User: A lone tryptophan lies in the binding site of my target, a bacterial PIN domain-containing protein. How does my 94-residue minibinder meet this site?

Target sequence: MRLLIDTHALIWAVEAPERLGETAAEAIRTPSNMLLLGAGSIWELAIKTSLKKLSLSIPYRSWIEQAMEALGATLLPITVDHADVQAGLPWHHRDPFDRLLAAQAKVEHLPLISADLVFDLYGVTRIG

Starting binder: SNPAMDKEVEEYEKFLKEIKKEAKKLEKQVAKFPKSFKIKILFVQLMNLIRQLRRQIKYAKEGDQEASLRKMRKLKKKIKDKAKELKDEMKAAQ

In silico complex, binder last:
């Protein structure tokens, strides 16, 4: 089963796996699951580290490359359908990265690994 | 299915059980090094190799047993090498 992972869950999977919920940790470790990382999450990490709102244990570029390789995660690019569905989402919050991630999960019919309850409001199947 | 290949798959299932126990012990030890990205990423890499072995064992039971066994042999070596690398890195960091 293909699973989308949010930015914080990705960081926890690498840096602090004890902060993952048991269900999220099991989903990541399940052999039939394939982890997808949204291109928006890579962009989010780049922005937040540039603004010093997020500190990673090593520089961002090396961090993301090693994390994706180690987790066996593959990139989910942004499509027109993703952007279009995002534009039509209700405004439960204003985070453009979360809204894009919710749209991608809906369009691609993907469960989302996230501890953030806001995704329940978008009708996304959340693992967290 | 081939009885000799079935027995070989069973040997990898036994290996999987043992390495899963070792990985649980290693997870607790890795938590003692919260500032080492290298130790953390080595553990994540080990867990992904174990996940790949689990997947190949499943494929051997459902499909091309010979191809899966060739991948299992390579994965067993990679798992052993990664576990040793992780243990060595933790020892050096103490």
């Amino acid at each position: 089963m293909r699973l989308l992972i949010d930015t914080h869950a990705l960081i926890w999977a690498v840096e602090a796996p004890e902060r993952l919920g048991e269900t999220a940790a099991e989903a990541i470790r399940t052999p039939s699951n394939m982890l997808l990382l949204g291109a928006g999450s890579i962009w989010e990490l780049a922005i937040k580290t540039s603004l010093k709102k997020l500190s990673l244990s090593i520089p961002y570029r090396s961090w993301i490359e090693q994390a994706m390789e180690a987790l066996g995660a593959t990139l989910l690019p942004i499509t027109v359908d993703h952007a279009d569905v995002q534009a039509g989402l209700p405004w439960h919050h204003r985070d453009p990265f979360d809204r894009l991630l919710a749209a991608q999960a809906k369009v691609e019919h993907l469960p989302l690994i996230s501890a953030d309850l806001v995704f329940d409001l978008y009708g996304v199947t959340r693992i967290g | 299915s081939n009885p000799a290949m079935d027995k070989e798959v069973e040997e990898y299932e036994k290996f999987l059980k043992e390495i899963k126990k070792e990985a649980k012990k290693l997870e607790k030890q890795v938590a003692k090094f919260p500032k080492s990205f290298k130790i953390k990423i080595l553990f994540v890499q080990l867990m992904n190799l174990i996940r790949q072995l689990r997947r190949q064992i499943k494929y051997a039971k459902e499909g091309d047993q010979e191809a899966s066994l060739r991948k299992m042999r390579k994965l067993k070596k990679k798992i052993k090498d990664k576990a040793k690398e992780l243990k060595d890195e933790m020892k050096a960091a103490q």

Model: All structures and binding effects here are computed with a model, not measured. That tryptophan, target W63, meets binder F37. Further along the binder's second helix, I41, V44, Q45 and N48 gather around target A70, while R51, R54 and R55 reach the loop containing target P31. From the first helix, binder E27 forms a salt bridge with target R29.

User: Binder M47, on the second helix, rests against target R29. Does M47W favour or disfavour binding?

Model: It strongly favours predicted binding, and this mutant becomes the best design so far. W47 still lies against target R29; binder E27 gains contact with target E18, and binder Q45 leaves target A70. The broad aromatic ring probably gives the arginine a better surface to lean on.

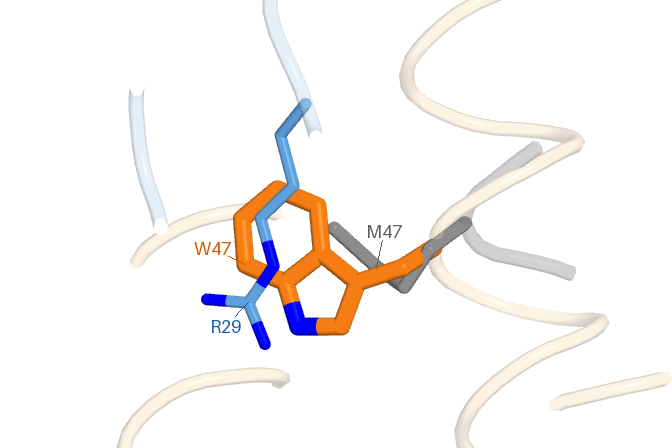
M47W beside target R29, with the old side chain gray, the new one orange and the target blue. Here and below, any dashes link polar atoms that lie close in one sampled model; the text follows the consensus of the predictions, so the two can differ.

User: Binder E27 and K40 form salt bridges with target R29 and E15 respectively, and binder K58 grazes target S32. Suppose E27F, K40I and K58Q are introduced. What happens?

Model: Predicted binding weakens sharply, and no reliable pose emerges. Removing those charge pairs is a plausible cause, though the substitutions cannot be judged separately.

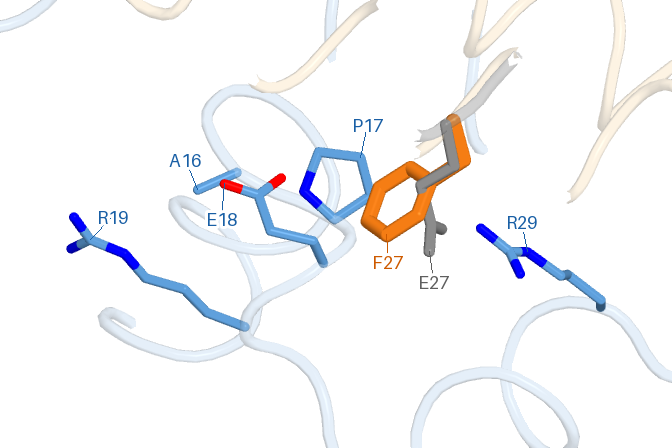
E27F laid onto the earlier pose, near target A16, P17, E18, R19 and R29.

User: Binder A31 brushes target E18, and binder K40 pairs with target E15. Binder R54 pairs with target E26 and meets target P31 and the R29 backbone. How do A31Y, K40H and R54I change engagement?

Model: They greatly weaken modelled engagement. The binder cannot be placed with confidence, perhaps because salt bridges disappear while tyrosine adds bulk to the first helix.

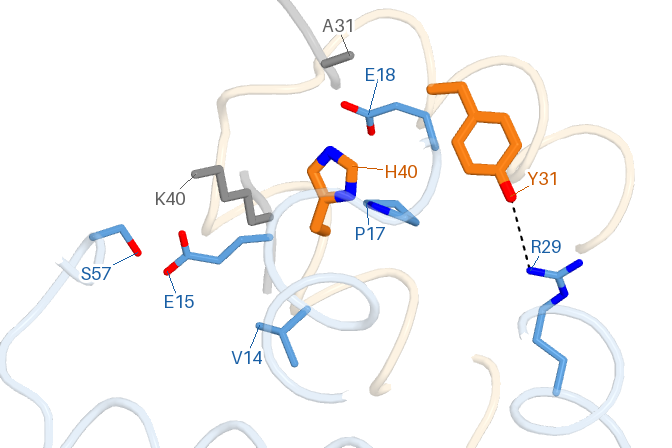
K40H and A31Y, with target V14, E15, P17, E18, R29 and S57.

User: Binder W47 leans on target R29, binder I50 has no lasting target contact, and binder R54 reaches target E26, R29 and P31. Do W47E, I50V and R54S compromise binding?

Model: No, the prediction roughly matches the best design so far, which stays unchanged. E47 only skims target R29, and S54 keeps just target P31. Binder E27 loses its target contacts, while binder Q45 regains target A70. The contacts do not explain the tie; one substitution may offset another.

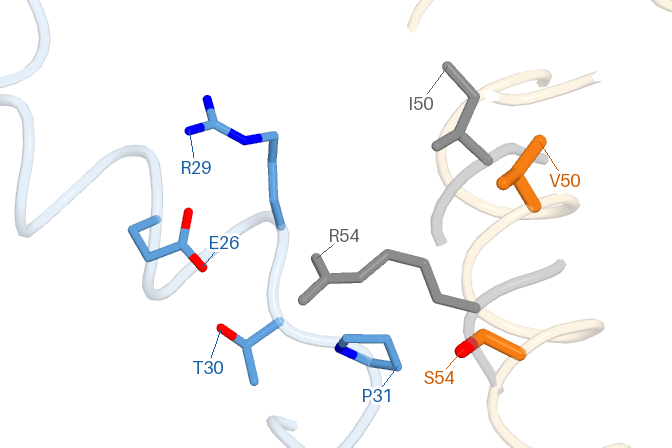
R54S and I50V, with target E26, R29, T30 and P31.

User: Binder V44 nestles against target A70 and L71, binder W47 meets target R29, and binder E62 has no steady target partner. Do V44A, W47E and E62K favour or disfavour binding?

Model: They heavily disfavour computed binding, leaving no dependable pose. Shrinking the valine and removing the ring together may strip away too much nonpolar surface.

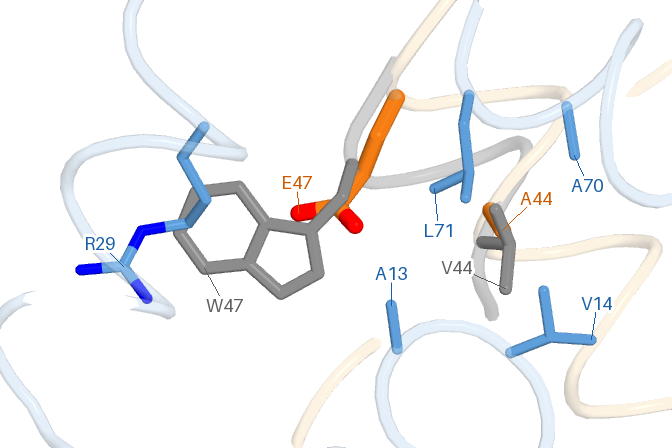
V44A and W47E, with target A13, V14, R29, A70 and L71.

User: Binder I41 touches target Q66 and A70, binder F43 target P17, and binder N48 target A70. Suppose the mutant carries I41Y, F43Y and N48M. What follows?

Model: Binding is expected to fall steeply, and the arrangement becomes uncertain. Larger side chains may crowd the target helix around A70, but no single substitution can be blamed.

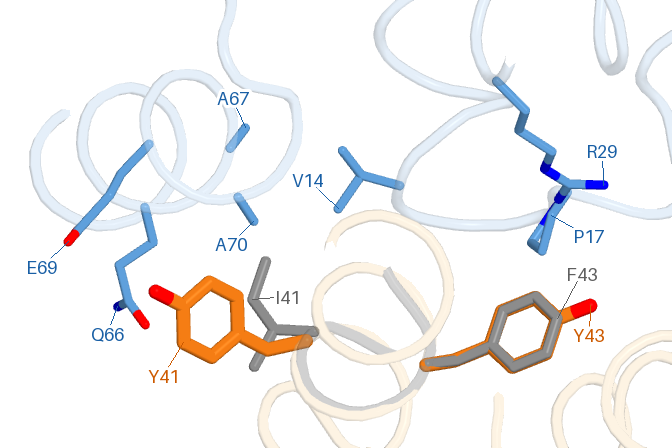
I41Y and F43Y overlaid on the earlier pose, near target residues including P17, Q66 and A70.

User: How does W47E alone, replacing the ring against target R29, change engagement?

Model: It weakens predicted engagement. Despite its opposite charge, E47 hardly reaches target R29, and binder E27 loses its salt bridge there. Added hydrogen bonds from binder K40 and R51 to the target backbone do not make up the difference. Packing seems to matter more than charge here. The earlier tie now suggests that I50V, R54S or both compensate for W47E.

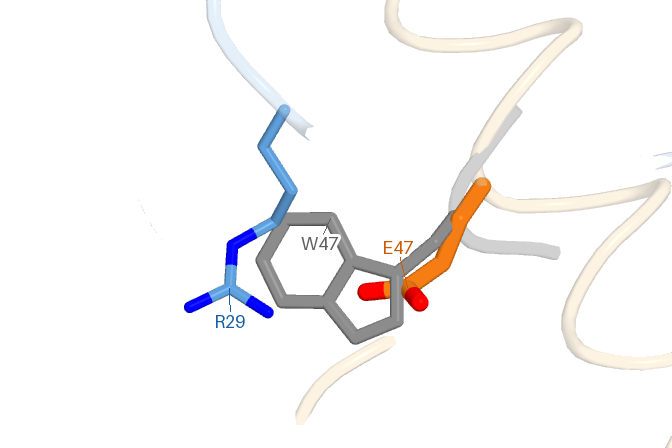
W47E beside target R29.

User: Binder K24 has no steady target contact, binder R55 lies on target P31, and binder K58 skims target S32. Do K24D, R55E and K58L compromise binding?

Model: Yes, severely in the prediction, which offers no trustworthy pose. Each substitution removes positive charge, which may suit a site bearing several glutamates poorly, but the cause is unresolved.

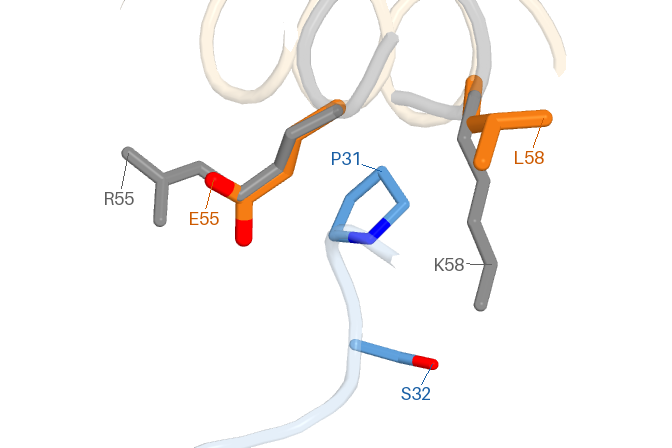
R55E and K58L beside target P31 and S32.

User: Binder E27 contacts target P17, E18 and R29, binder A31 grazes target E18, and binder V44 sits on target A70 and L71. Do E27Q, A31L and V44R favour or disfavour binding?

Model: They strongly disfavour modelled binding, with no clear placement for the binder. A long, charged arginine probably fits the valine's nonpolar spot badly, although losing the E27 salt bridge could also contribute.

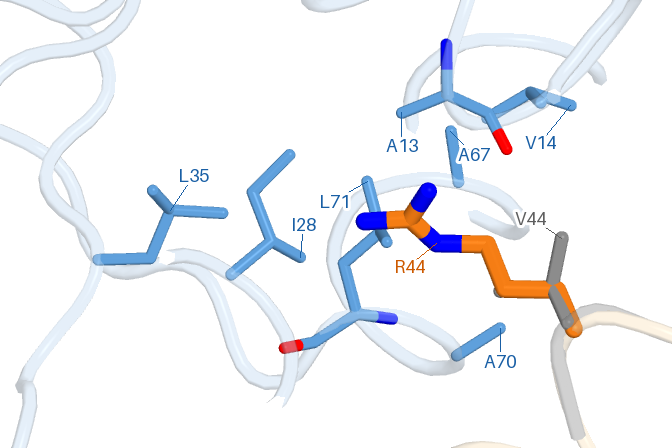
V44R laid onto the earlier pose, among target residues including V14, I28, A70 and L71.

User: Binder R51 lies along target R29, T30 and P31 and hydrogen-bonds to the target backbone at T30 and N33. Suppose R51K is introduced. What happens?

Model: Predicted binding changes little, so the best design so far stands. K51 keeps the same packing and bonds to the target backbone at I28 and N33. Either positive side chain seems able to serve the carbonyls around this loop.

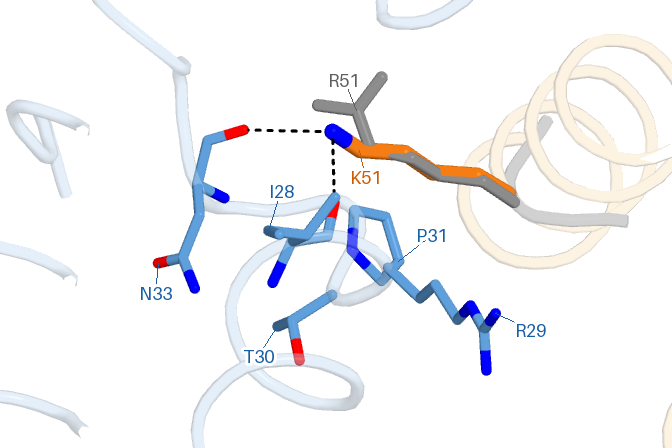
R51K with target I28, R29, T30, P31 and N33.

User: How does V44L, at the position facing target A70 and L71, alter engagement?

Model: Computed engagement weakens. L44 keeps those neighbours and adds target V14, and binder Q45 gains a hydrogen bond to target E69. However, binder I41 loses target A70, and binder E27 loses target P17 and E18. The larger leucine may nudge the binder out of its close fit.

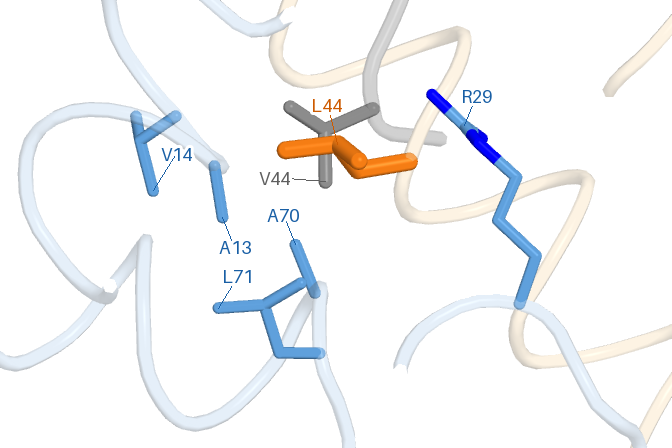
V44L with target A13, V14, R29, A70 and L71.

User: Binder F43 rests on target P17, binder R51 holds the loop around target T30, and binder K58 brushes target S32. Do F43L, R51K and K58I compromise binding?

Model: No, they are a predicted improvement, and all three join W47 in the best design so far. L43 only grazes target P17, K51 bonds to the target backbone at I28 and N33, and I58 settles against target P31. Since R51K alone is neutral, the gain probably involves F43L, K58I or the combination.

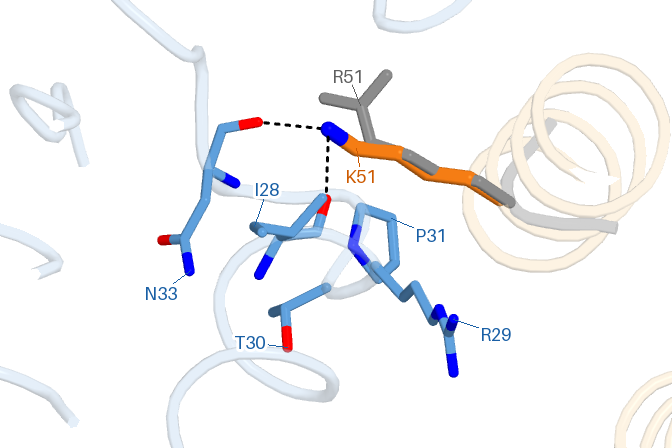
R51K in this mutant, with target I28, R29, T30, P31 and N33.

User: Binder I41 presses against target Q66 and A70. Does I41N favour or disfavour binding?

Model: It greatly disfavours predicted binding. N41 makes only glancing contact with target Q66, A67 and A70, and binder F37 loses target S57. A polar amide is probably a poor replacement for a hydrophobic side chain against these alanines.

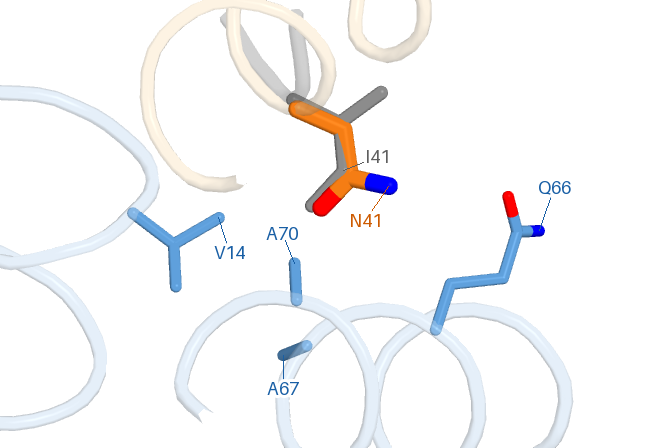
I41N with target V14, Q66, A67 and A70.

User: Binder F37 fits against target S57, I58, W63 and Q66. Suppose F37I is made. What becomes of binding?

Model: It is expected to weaken drastically, with no reliable pose. Isoleucine is also hydrophobic, so the ring's reach and flat shape probably matter for spanning the target's loop and helix.

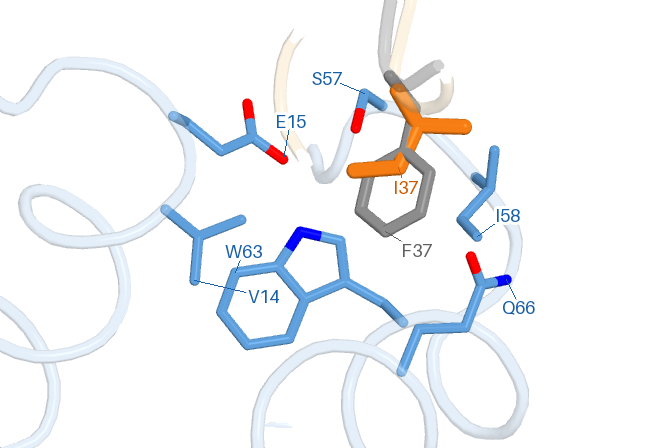
F37I with target V14, E15, S57, I58, W63 and Q66.

User: Binder W47 meets target R29, binder K51 bonds to target I28 and N33, and binder R54 contacts target E26, R29 and P31. How do W47M, K51F and R54I change engagement?

Model: Modelled engagement is far weaker, and the pose is unresolved. W47M reverses a favourable substitution, and phenylalanine cannot supply lysine's hydrogen bonds, so several losses may add up.

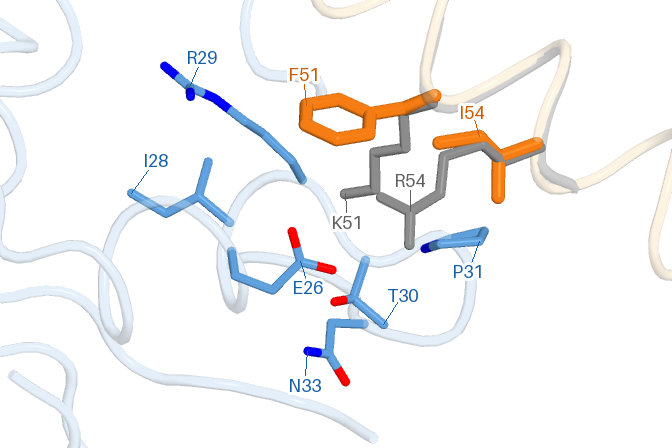
K51F and R54I overlaid on the earlier pose, near target E26, I28, R29, T30, P31 and N33.

User: Binder R54 has a salt bridge to target E26, a hydrogen bond to the target R29 backbone and contact with target P31. Does R54G compromise binding?

Model: No, predicted binding improves, and this mutant becomes the best design so far. G54 scarcely meets target P31, and binder R55 and I58 stop packing against that proline. These losses do not explain the gain. Possibly a long side chain costs more to accommodate here than its contacts repay, which would fit the compensation in the R54S mutant.

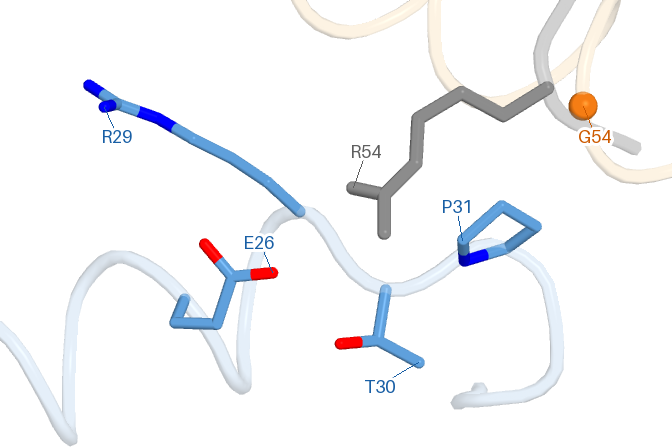
R54G with target E26, R29, T30 and P31.

User: Binder F37 contacts target W63 and its neighbours, binder W47 lies on target R29, and binder G54 skims target P31. Do F37L, W47Y and G54Y favour or disfavour binding?

Model: They strongly disfavour computed binding and leave no credible pose. Losing the F37 ring is a reasonable suspect given F37I, but either tyrosine could contribute.

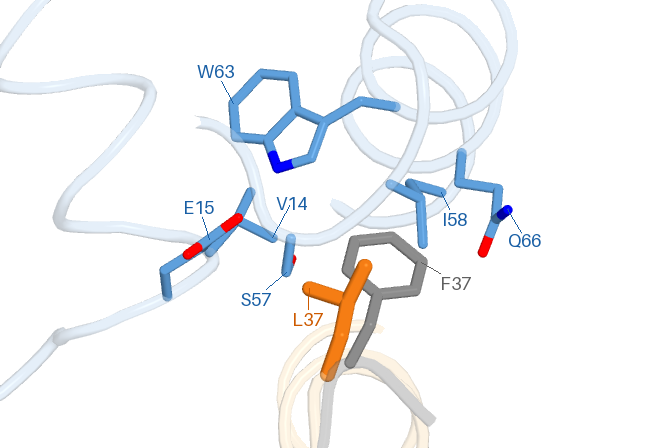
F37L with target V14, E15, S57, I58, W63 and Q66.

User: Which design ranks highest overall?

Model: The one carrying F43L, M47W, R51K, R54G and K58I. It has a confidently modelled interface and is predicted to bind far better than the start.

Final binder: SNPAMDKEVEEYEKFLKEIKKEAKKLEKQVAKFPKSFKIKILLVQLWNLIKQLGRQIIYAKEGDQEASLRKMRKLKKKIKDKAKELKDEMKAAQ

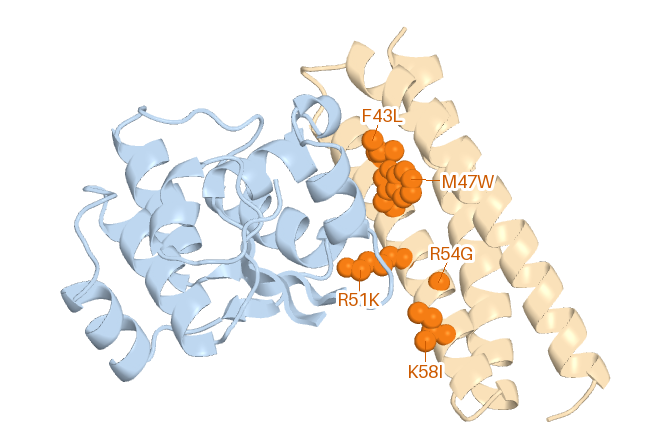
The whole final complex, with the target pale blue, the binder pale orange and side chains that differ from the start as orange spheres.

User: What does this target want from a binder?

Model: The predictions favour a closely fitting face on the binder's second helix: aromatic F37 against target W63, hydrophobic I41 and compact V44 around target A70, and broad W47 against target R29. At binder position 51, lysine or arginine can bond to the target backbone, while at 54 glycine outranks arginine. Binder E27 and K40 retain salt bridges to target R29 and E15, though their individual value is untested, as is that of binder L43 and I58.

The predictions argue against trading the binder's ring at 37 for an aliphatic chain, putting asparagine at 41, enlarging 44, or replacing the tryptophan at 47 with glutamate, even though it faces an arginine.